Researcher: The target is a DUF4387 domain-containing protein from Bacillota: MRLMDYAEVIRSKNASPFITTLDIFFSDGEKYQTVRDSEAITPQAIAELYKIPLEDVLGIWFVDECLGIKISFLKPVPSDDPTCADLYGAQQSSPLFELNID

The starting minibinder is: LSKLDFKEFVKKYKKENRDVLIFRILRFIVVTSPDEEEAREDVREILKLAMDEKLYEVVKEEAKFLSEKYREIILKIADEVREEEKKLNQ

Folding the sequences together gives this model.
Amino acid sequence: MRLMDYAEVIRSKNASPFITTLDIFFSDGEKYQTVRDSEAITPQAIAELYKIPLEDVLGIWFVDECLGIKISFLKPVPSDDPTCADLYGAQQSSPLFELNID
Amino acid sequence: LSKLDFKEFVKKYKKENRDVLIFRILRFIVVTSPDEEEAREDVREILKLAMDEKLYEVVKEEAKFLSEKYREIILKIADEVREEEKKLNQ
């Protein structure tokens, strides 16, 4: 089963020119618990999925009372133009859709 | 299934528990955001899309269980959006 089969919302947003946040929201507590307990969402998994250094994964927060997960990371930076990073914000959630949750 | 953002969820989700889930989204946004001004904007956008008397009552009741900081943020915006909605319906 893929993360998109469990989650109701998977969105991305630019928190700053260099930081992307990902929000994963569930409408069902059992679906949330299945994903959380699978341990599929870890800093290592995010680093591999987004092809970034592990230290660039700034945090993963599991918010049980809201059935939500927040992920923050430093996005890949173009060599000379940090403002170009705005193009990454809305579509950075796509790699999460296919994440395997077995 | 509505996967890309909370606005798609609000537009497409029709089940009985929709209003409670909308409140959970608001809570998630304010509790987890590193930038309060962006959180306020997100909360406002969602409430503008979904506001009606039923949702307003749910938000007022559920916000009582939040810490004071988050309750103030959500309730202030809910009141503003509700007032704007009433003016448009006059």

Modeller: All structures and mutation effects here are inferred from computer predictions, not measured.

Researcher: What do Lys3Val, in the binder's opening loop, and Arg24Gly, in helix 2, do?

Modeller: The pair underperforms in silico. Lys3 hydrogen-bonds to the backbone of target Met4, Ala7 and Ile10, whereas valine makes only nonpolar contacts with Met4 and Phe97. Glycine gives up Arg24's contact with target Phe25 and may loosen the helix.

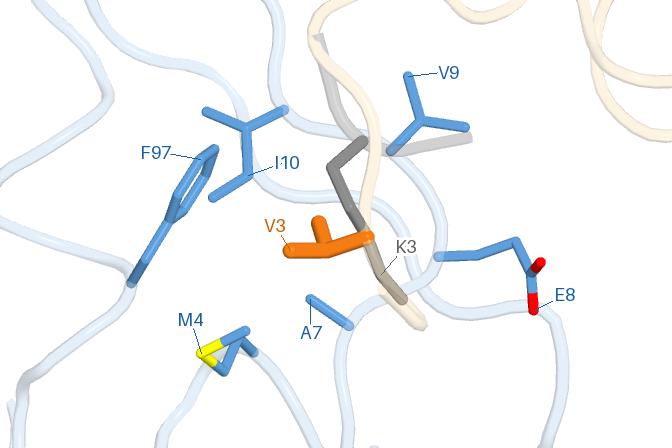
Lys3Val near target Met4 and Phe97, with the old side chain gray, the new one orange and target residues blue. The close-ups each come from a single predicted structure, whose polar contacts are dashed; some don't hold up in repeat predictions, and the text doesn't count them.

Researcher: And Phe28Leu in helix 2, with Asp42Glu in helix 3?

Modeller: They come out far behind in the prediction, with no reliable pose. In the parent sequence, Phe28 lies against target Asp23, Val63, Cys66 and Gly68 through Lys70, while Asp42 forms salt bridges with target Arg11 and Lys13. Glutamate keeps the charge, so losing the ring seems the likelier cause.

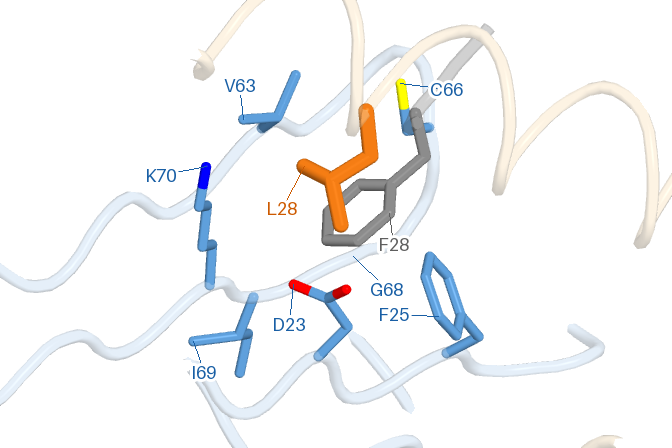
Phe28Leu among target Asp23, Val63, Cys66 and Lys70.

Researcher: What about Lys3Trp with Phe6Pro, in helix 1?

Modeller: That is predicted to be very damaging, and the binder's placement becomes uncertain. Phe6 normally touches target Val9, Arg11 and Phe25. Proline may distort the helix, or tryptophan may crowd the loop's hydrogen bonds.

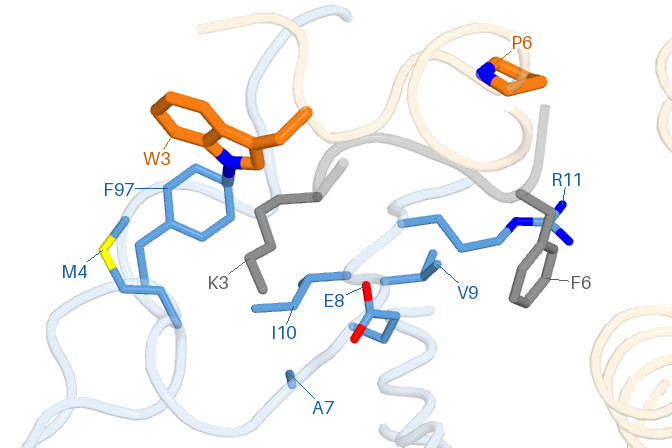
Lys3Trp and Phe6Pro near target Glu8, Val9 and Arg11.

Researcher: How do Leu21Phe and Val31Leu, both in helix 2, fare?

Modeller: They outperform in silico and become the parent sequence. Leu21 reaches target Phe25 and Ser27; the broader ring adds Glu8, Val9 and Phe26, plausibly covering these strands better. Leu31 newly reaches target Glu65, and binder Lys15 gains a salt bridge with Glu8. Either mutation could be responsible.

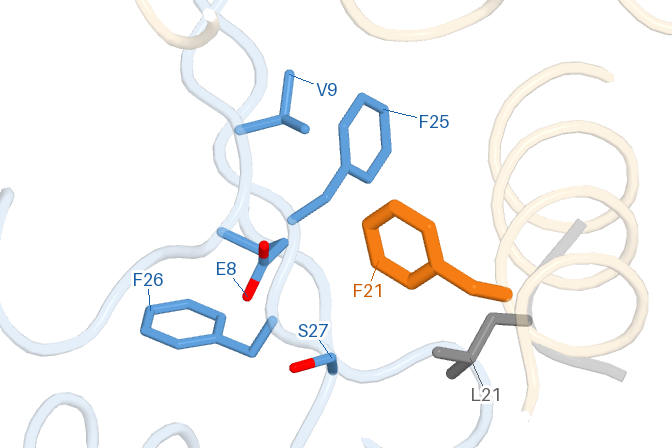
Leu21Phe against target Glu8, Val9, Phe25, Phe26 and Ser27.

Researcher: What happens with the loop mutations Ser2Asn and Asn17Glu?

Modeller: This variant is predicted to bind more weakly. Neither original residue holds the target steadily, and Asn2 only grazes target Phe97. Elsewhere, polar contacts are both gained and lost, leaving no clear explanation.

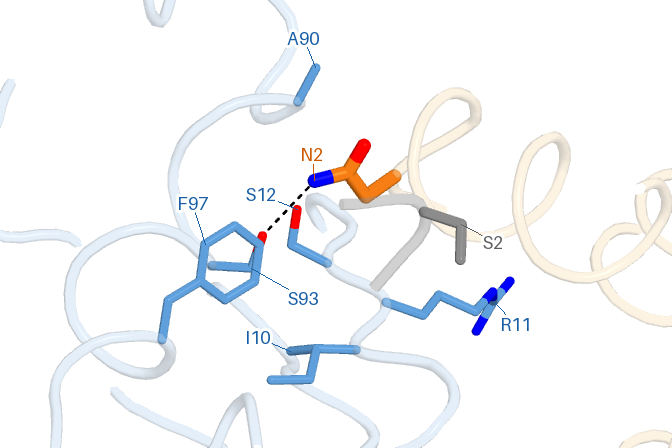
Ser2Asn near target Phe97, with the old binder overlaid on the new pose.

Researcher: And Lys3His with Phe21His?

Modeller: They fall behind in the prediction. His3 trades hydrogen bonds to target Met4 and Ala7 for backbone pairing with Glu8 and Ile10. His21 hydrogen-bonds to target Ser27 but loses Glu8, Val9 and Phe26, suggesting that a smaller, polar ring suits this patch less well.

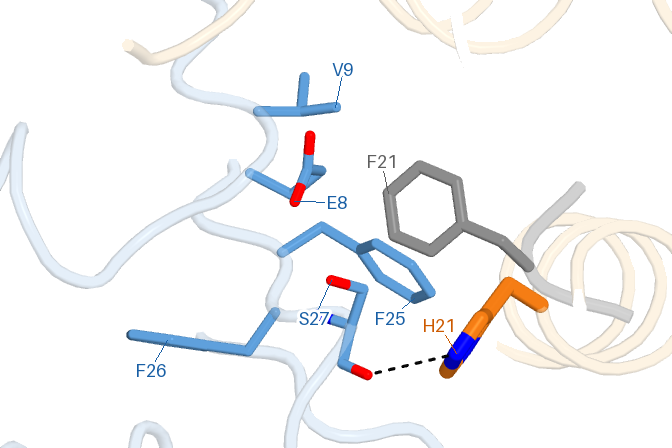
Phe21His beside target Val9, Phe25 and Ser27.

Researcher: What do Phe6Trp and Phe28Trp do?

Modeller: They underperform badly in silico, and no dependable complex emerges. Phe28 already fits closely between target Phe25, Val63 and Cys66, so tryptophan may be too large, though Trp6 could also interfere.

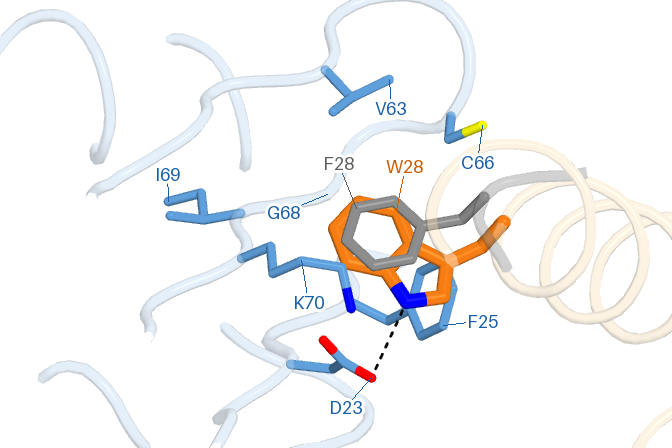
Phe28Trp among target Phe25, Val63, Cys66 and Lys70.

Researcher: Suppose Phe28Leu comes with its neighbour Ile29Glu?

Modeller: Much weaker binding is predicted. Leucine no longer reaches target Gly68, Ile69 or Lys70. Ile29 only brushes target Arg11, while glutamate forms salt bridges with Arg11 and Lys70 but sits near the negative Asp23. Repulsion and lost packing probably outweigh those bridges.

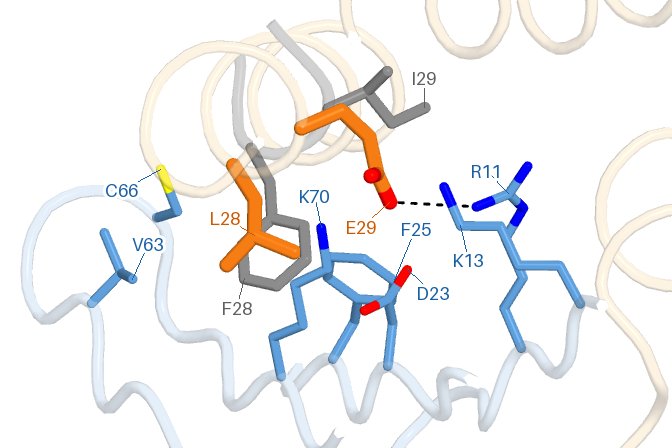
Phe28Leu and Ile29Glu near target Arg11, Asp23, Phe25 and Lys70.

Researcher: How about Lys15Pro, in a loop, with Arg27Asp in helix 2?

Modeller: The combination is predicted to be highly damaging. Proline removes the salt bridge with target Glu8. Arg27 rests against target Glu65 and Cys66, and aspartate brings a negative charge close to Glu65, which likely repels it.

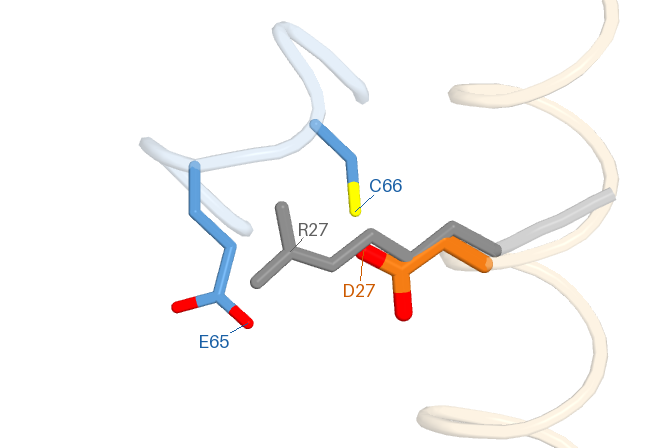
Arg27Asp beside target Glu65 and Cys66.

Researcher: And Lys3Pro with Phe6Leu?

Modeller: They are predicted to be tolerated, with no real gain, so the parent sequence stays. Leu6 keeps only a light touch on target Val9. Pro3 loses lysine's hydrogen bonds but nestles against target Met4, Ala7, Val9, Ile10 and Phe97, while binder Leu4 pairs its backbone with Glu8 and Ile10. These changes may cancel out.

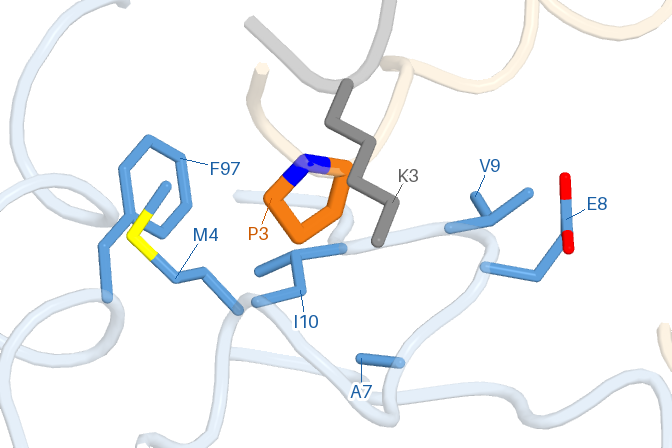
Lys3Pro against target Met4, Ala7, Ile10 and Phe97.

Researcher: What comes of Lys3Asp and Leu31Phe?

Modeller: They underperform in silico. Asp3 hydrogen-bonds to target Ser12 instead of Met4 and Ala7, and position 31 swaps target Glu65 for Cys66. Binder Asp42 also ends up near target Asp23, a possible source of repulsion.

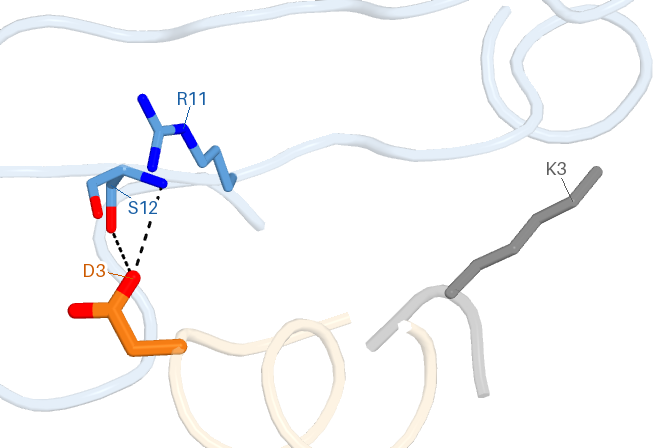
Lys3Asp near target Arg11 and Ser12, with the old binder overlaid on the new pose.

Researcher: What about Lys15Tyr with Phe28Trp?

Modeller: They finish far behind in the prediction, without a trustworthy pose. Tyrosine lacks lysine's charge for target Glu8. Both Trp28 variants lose the pose, which strengthens the suspicion of crowding without isolating it.

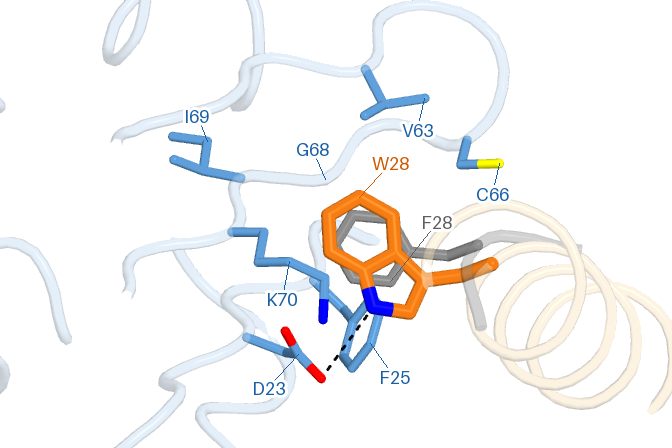
Phe28Trp amid target Asp23, Phe25, Val63 and Ile69.

Researcher: And Leu1Ser, at the binder's tip, with Phe6Leu?

Modeller: This design is predicted to bind more tightly and becomes the parent sequence. Position 1 makes no lasting contact either way. Leu6 keeps target Val9 but releases Arg11 and Phe25, while binder Leu4 gains contact with target Met4 and a backbone hydrogen bond to Ile10. Leu4 pairs with that strand in both Leu6 variants, so the smaller side chain may let the loop settle there.

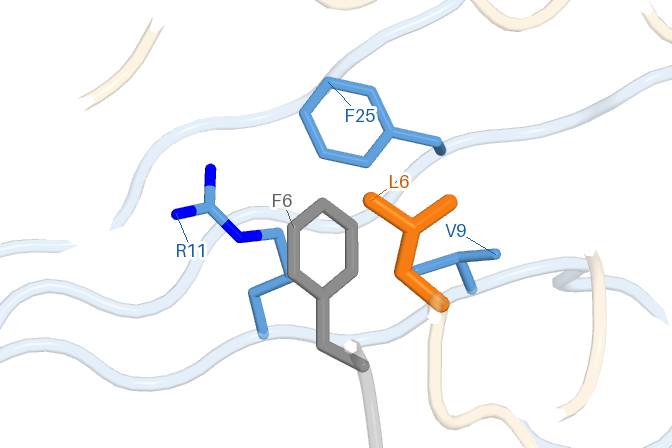
Phe6Leu beside target Val9, Arg11 and Phe25.

Researcher: How do Arg24Leu and Leu31Ala do?

Modeller: They underperform by a wide margin in silico. Arg24 now hydrogen-bonds to the backbone of target Phe26 and touches Cys66; leucine cannot make that bond and just skims Glu65 and Cys66. Ala31 loses Leu31's light contact with those two residues, so helix 2 probably grips less well.

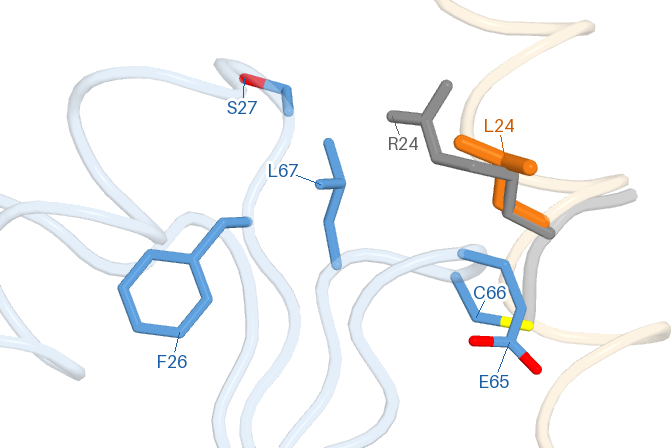
Arg24Leu near target Phe26, Glu65 and Cys66.

Researcher: What of Tyr13Lys, in a loop, with Arg27Leu?

Modeller: The pair is predicted to be advantageous and is carried into the parent sequence. Position 13 loses a faint contact with target Glu8, while binder Lys12 gains a salt bridge to it. Leu27 keeps arginine's contacts with target Glu65 and Cys66, suggesting that this spot needs no positive charge. Arg24's bond to target Phe26 disappears, so that bond seems dispensable.

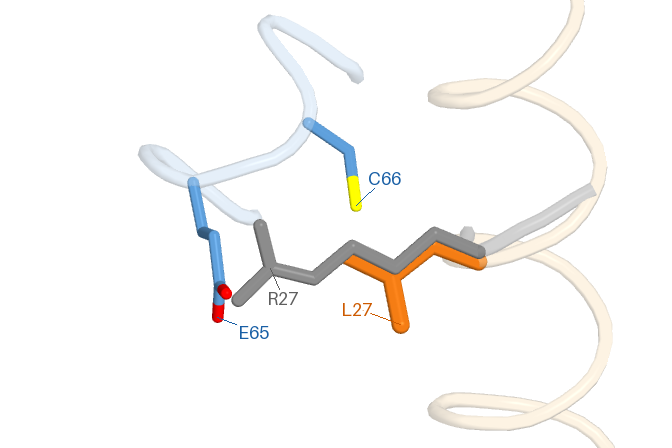
Arg27Leu against target Glu65 and Cys66.

Researcher: And Asp5Ser, just before helix 1, with Ile29Leu?

Modeller: They come out well behind in the prediction. Before and after, position 5 only grazes target Val9, and position 29 target Arg11. Yet the pose shifts, and binder Leu4 loses target Met4, Val9 and its bond to Ile10, pairing with Glu8 instead. The mutated residues' own contacts don't explain the shift.

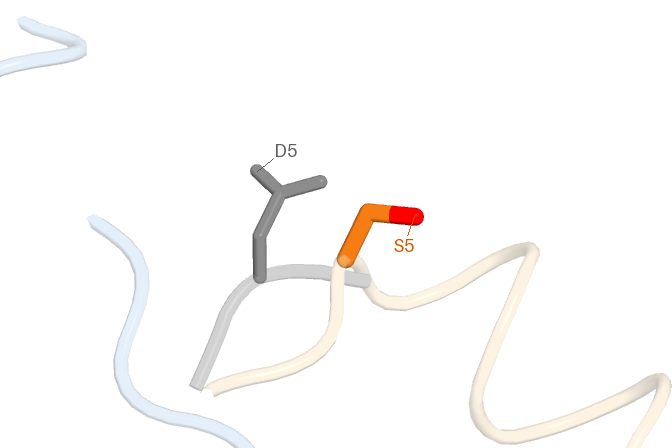
Asp5Ser, with no target residue close enough to draw.

Researcher: What do Lys15Gln and, in helix 2, Thr32Ile do?

Modeller: The prediction is for weaker binding. Neutral glutamine loses the salt bridge with target Glu8, which is present again in this parent sequence. Ile32 keeps threonine's contact with target Lys70 and adds Trp61, apparently without compensating.

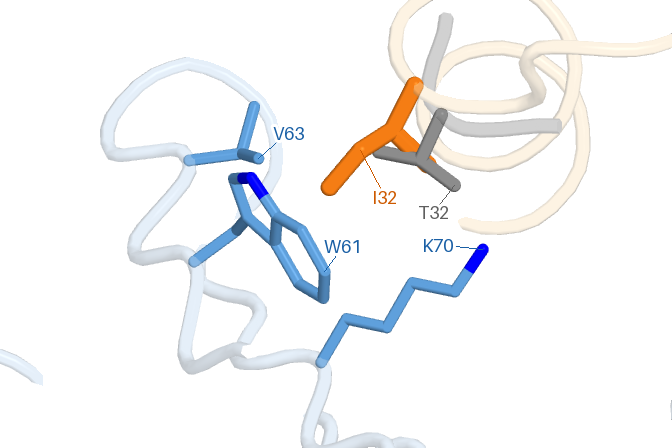
Thr32Ile near target Trp61, Val63 and Lys70.

Researcher: Which design is best overall?

Modeller: The one carrying Leu1Ser, Phe6Leu, Tyr13Lys, Leu21Phe, Arg27Leu and Val31Leu, which far outperforms the start in silico and has a confidently predicted interface: SSKLDLKEFVKKKKKENRDVFIFRILLFIVLTSPDEEEAREDVREILKLAMDEKLYEVVKEEAKFLSEKYREIILKIADEVREEEKKLNQ

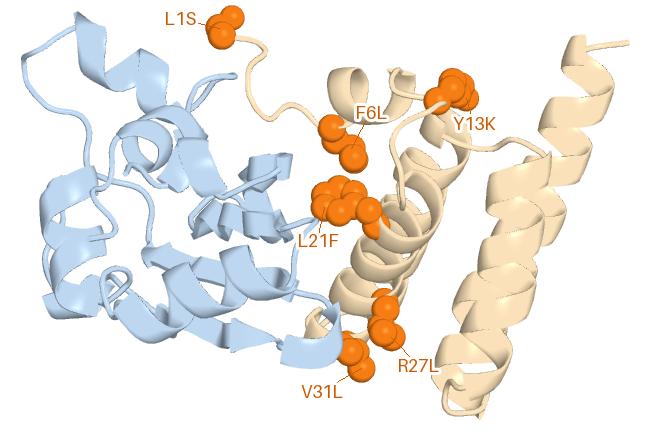
The final complex, with the target pale blue, the binder pale orange and the mutated side chains as orange spheres.

Researcher: What does this target want from a binder?

Modeller: Since mutations come in pairs, single-position preferences are inferences. The predictions favor phenylalanine at binder position 28, between target Phe25, Val63 and Cys66, and another at 21, spanning target Val9 and Phe25. They favor leucine at 6 and 27, a long side chain like arginine at 24, and Leu4 lying along the target strand with its backbone bonded to Ile10. Around this core, binder Lys12 and Lys15 complement target Glu8, and binder Asp42 complements target Arg11.

They disfavor leucine or tryptophan at 28, histidine at 21, proline or tryptophan at 6, losing the charge at 15, and acidic side chains near target Asp23 or Glu65.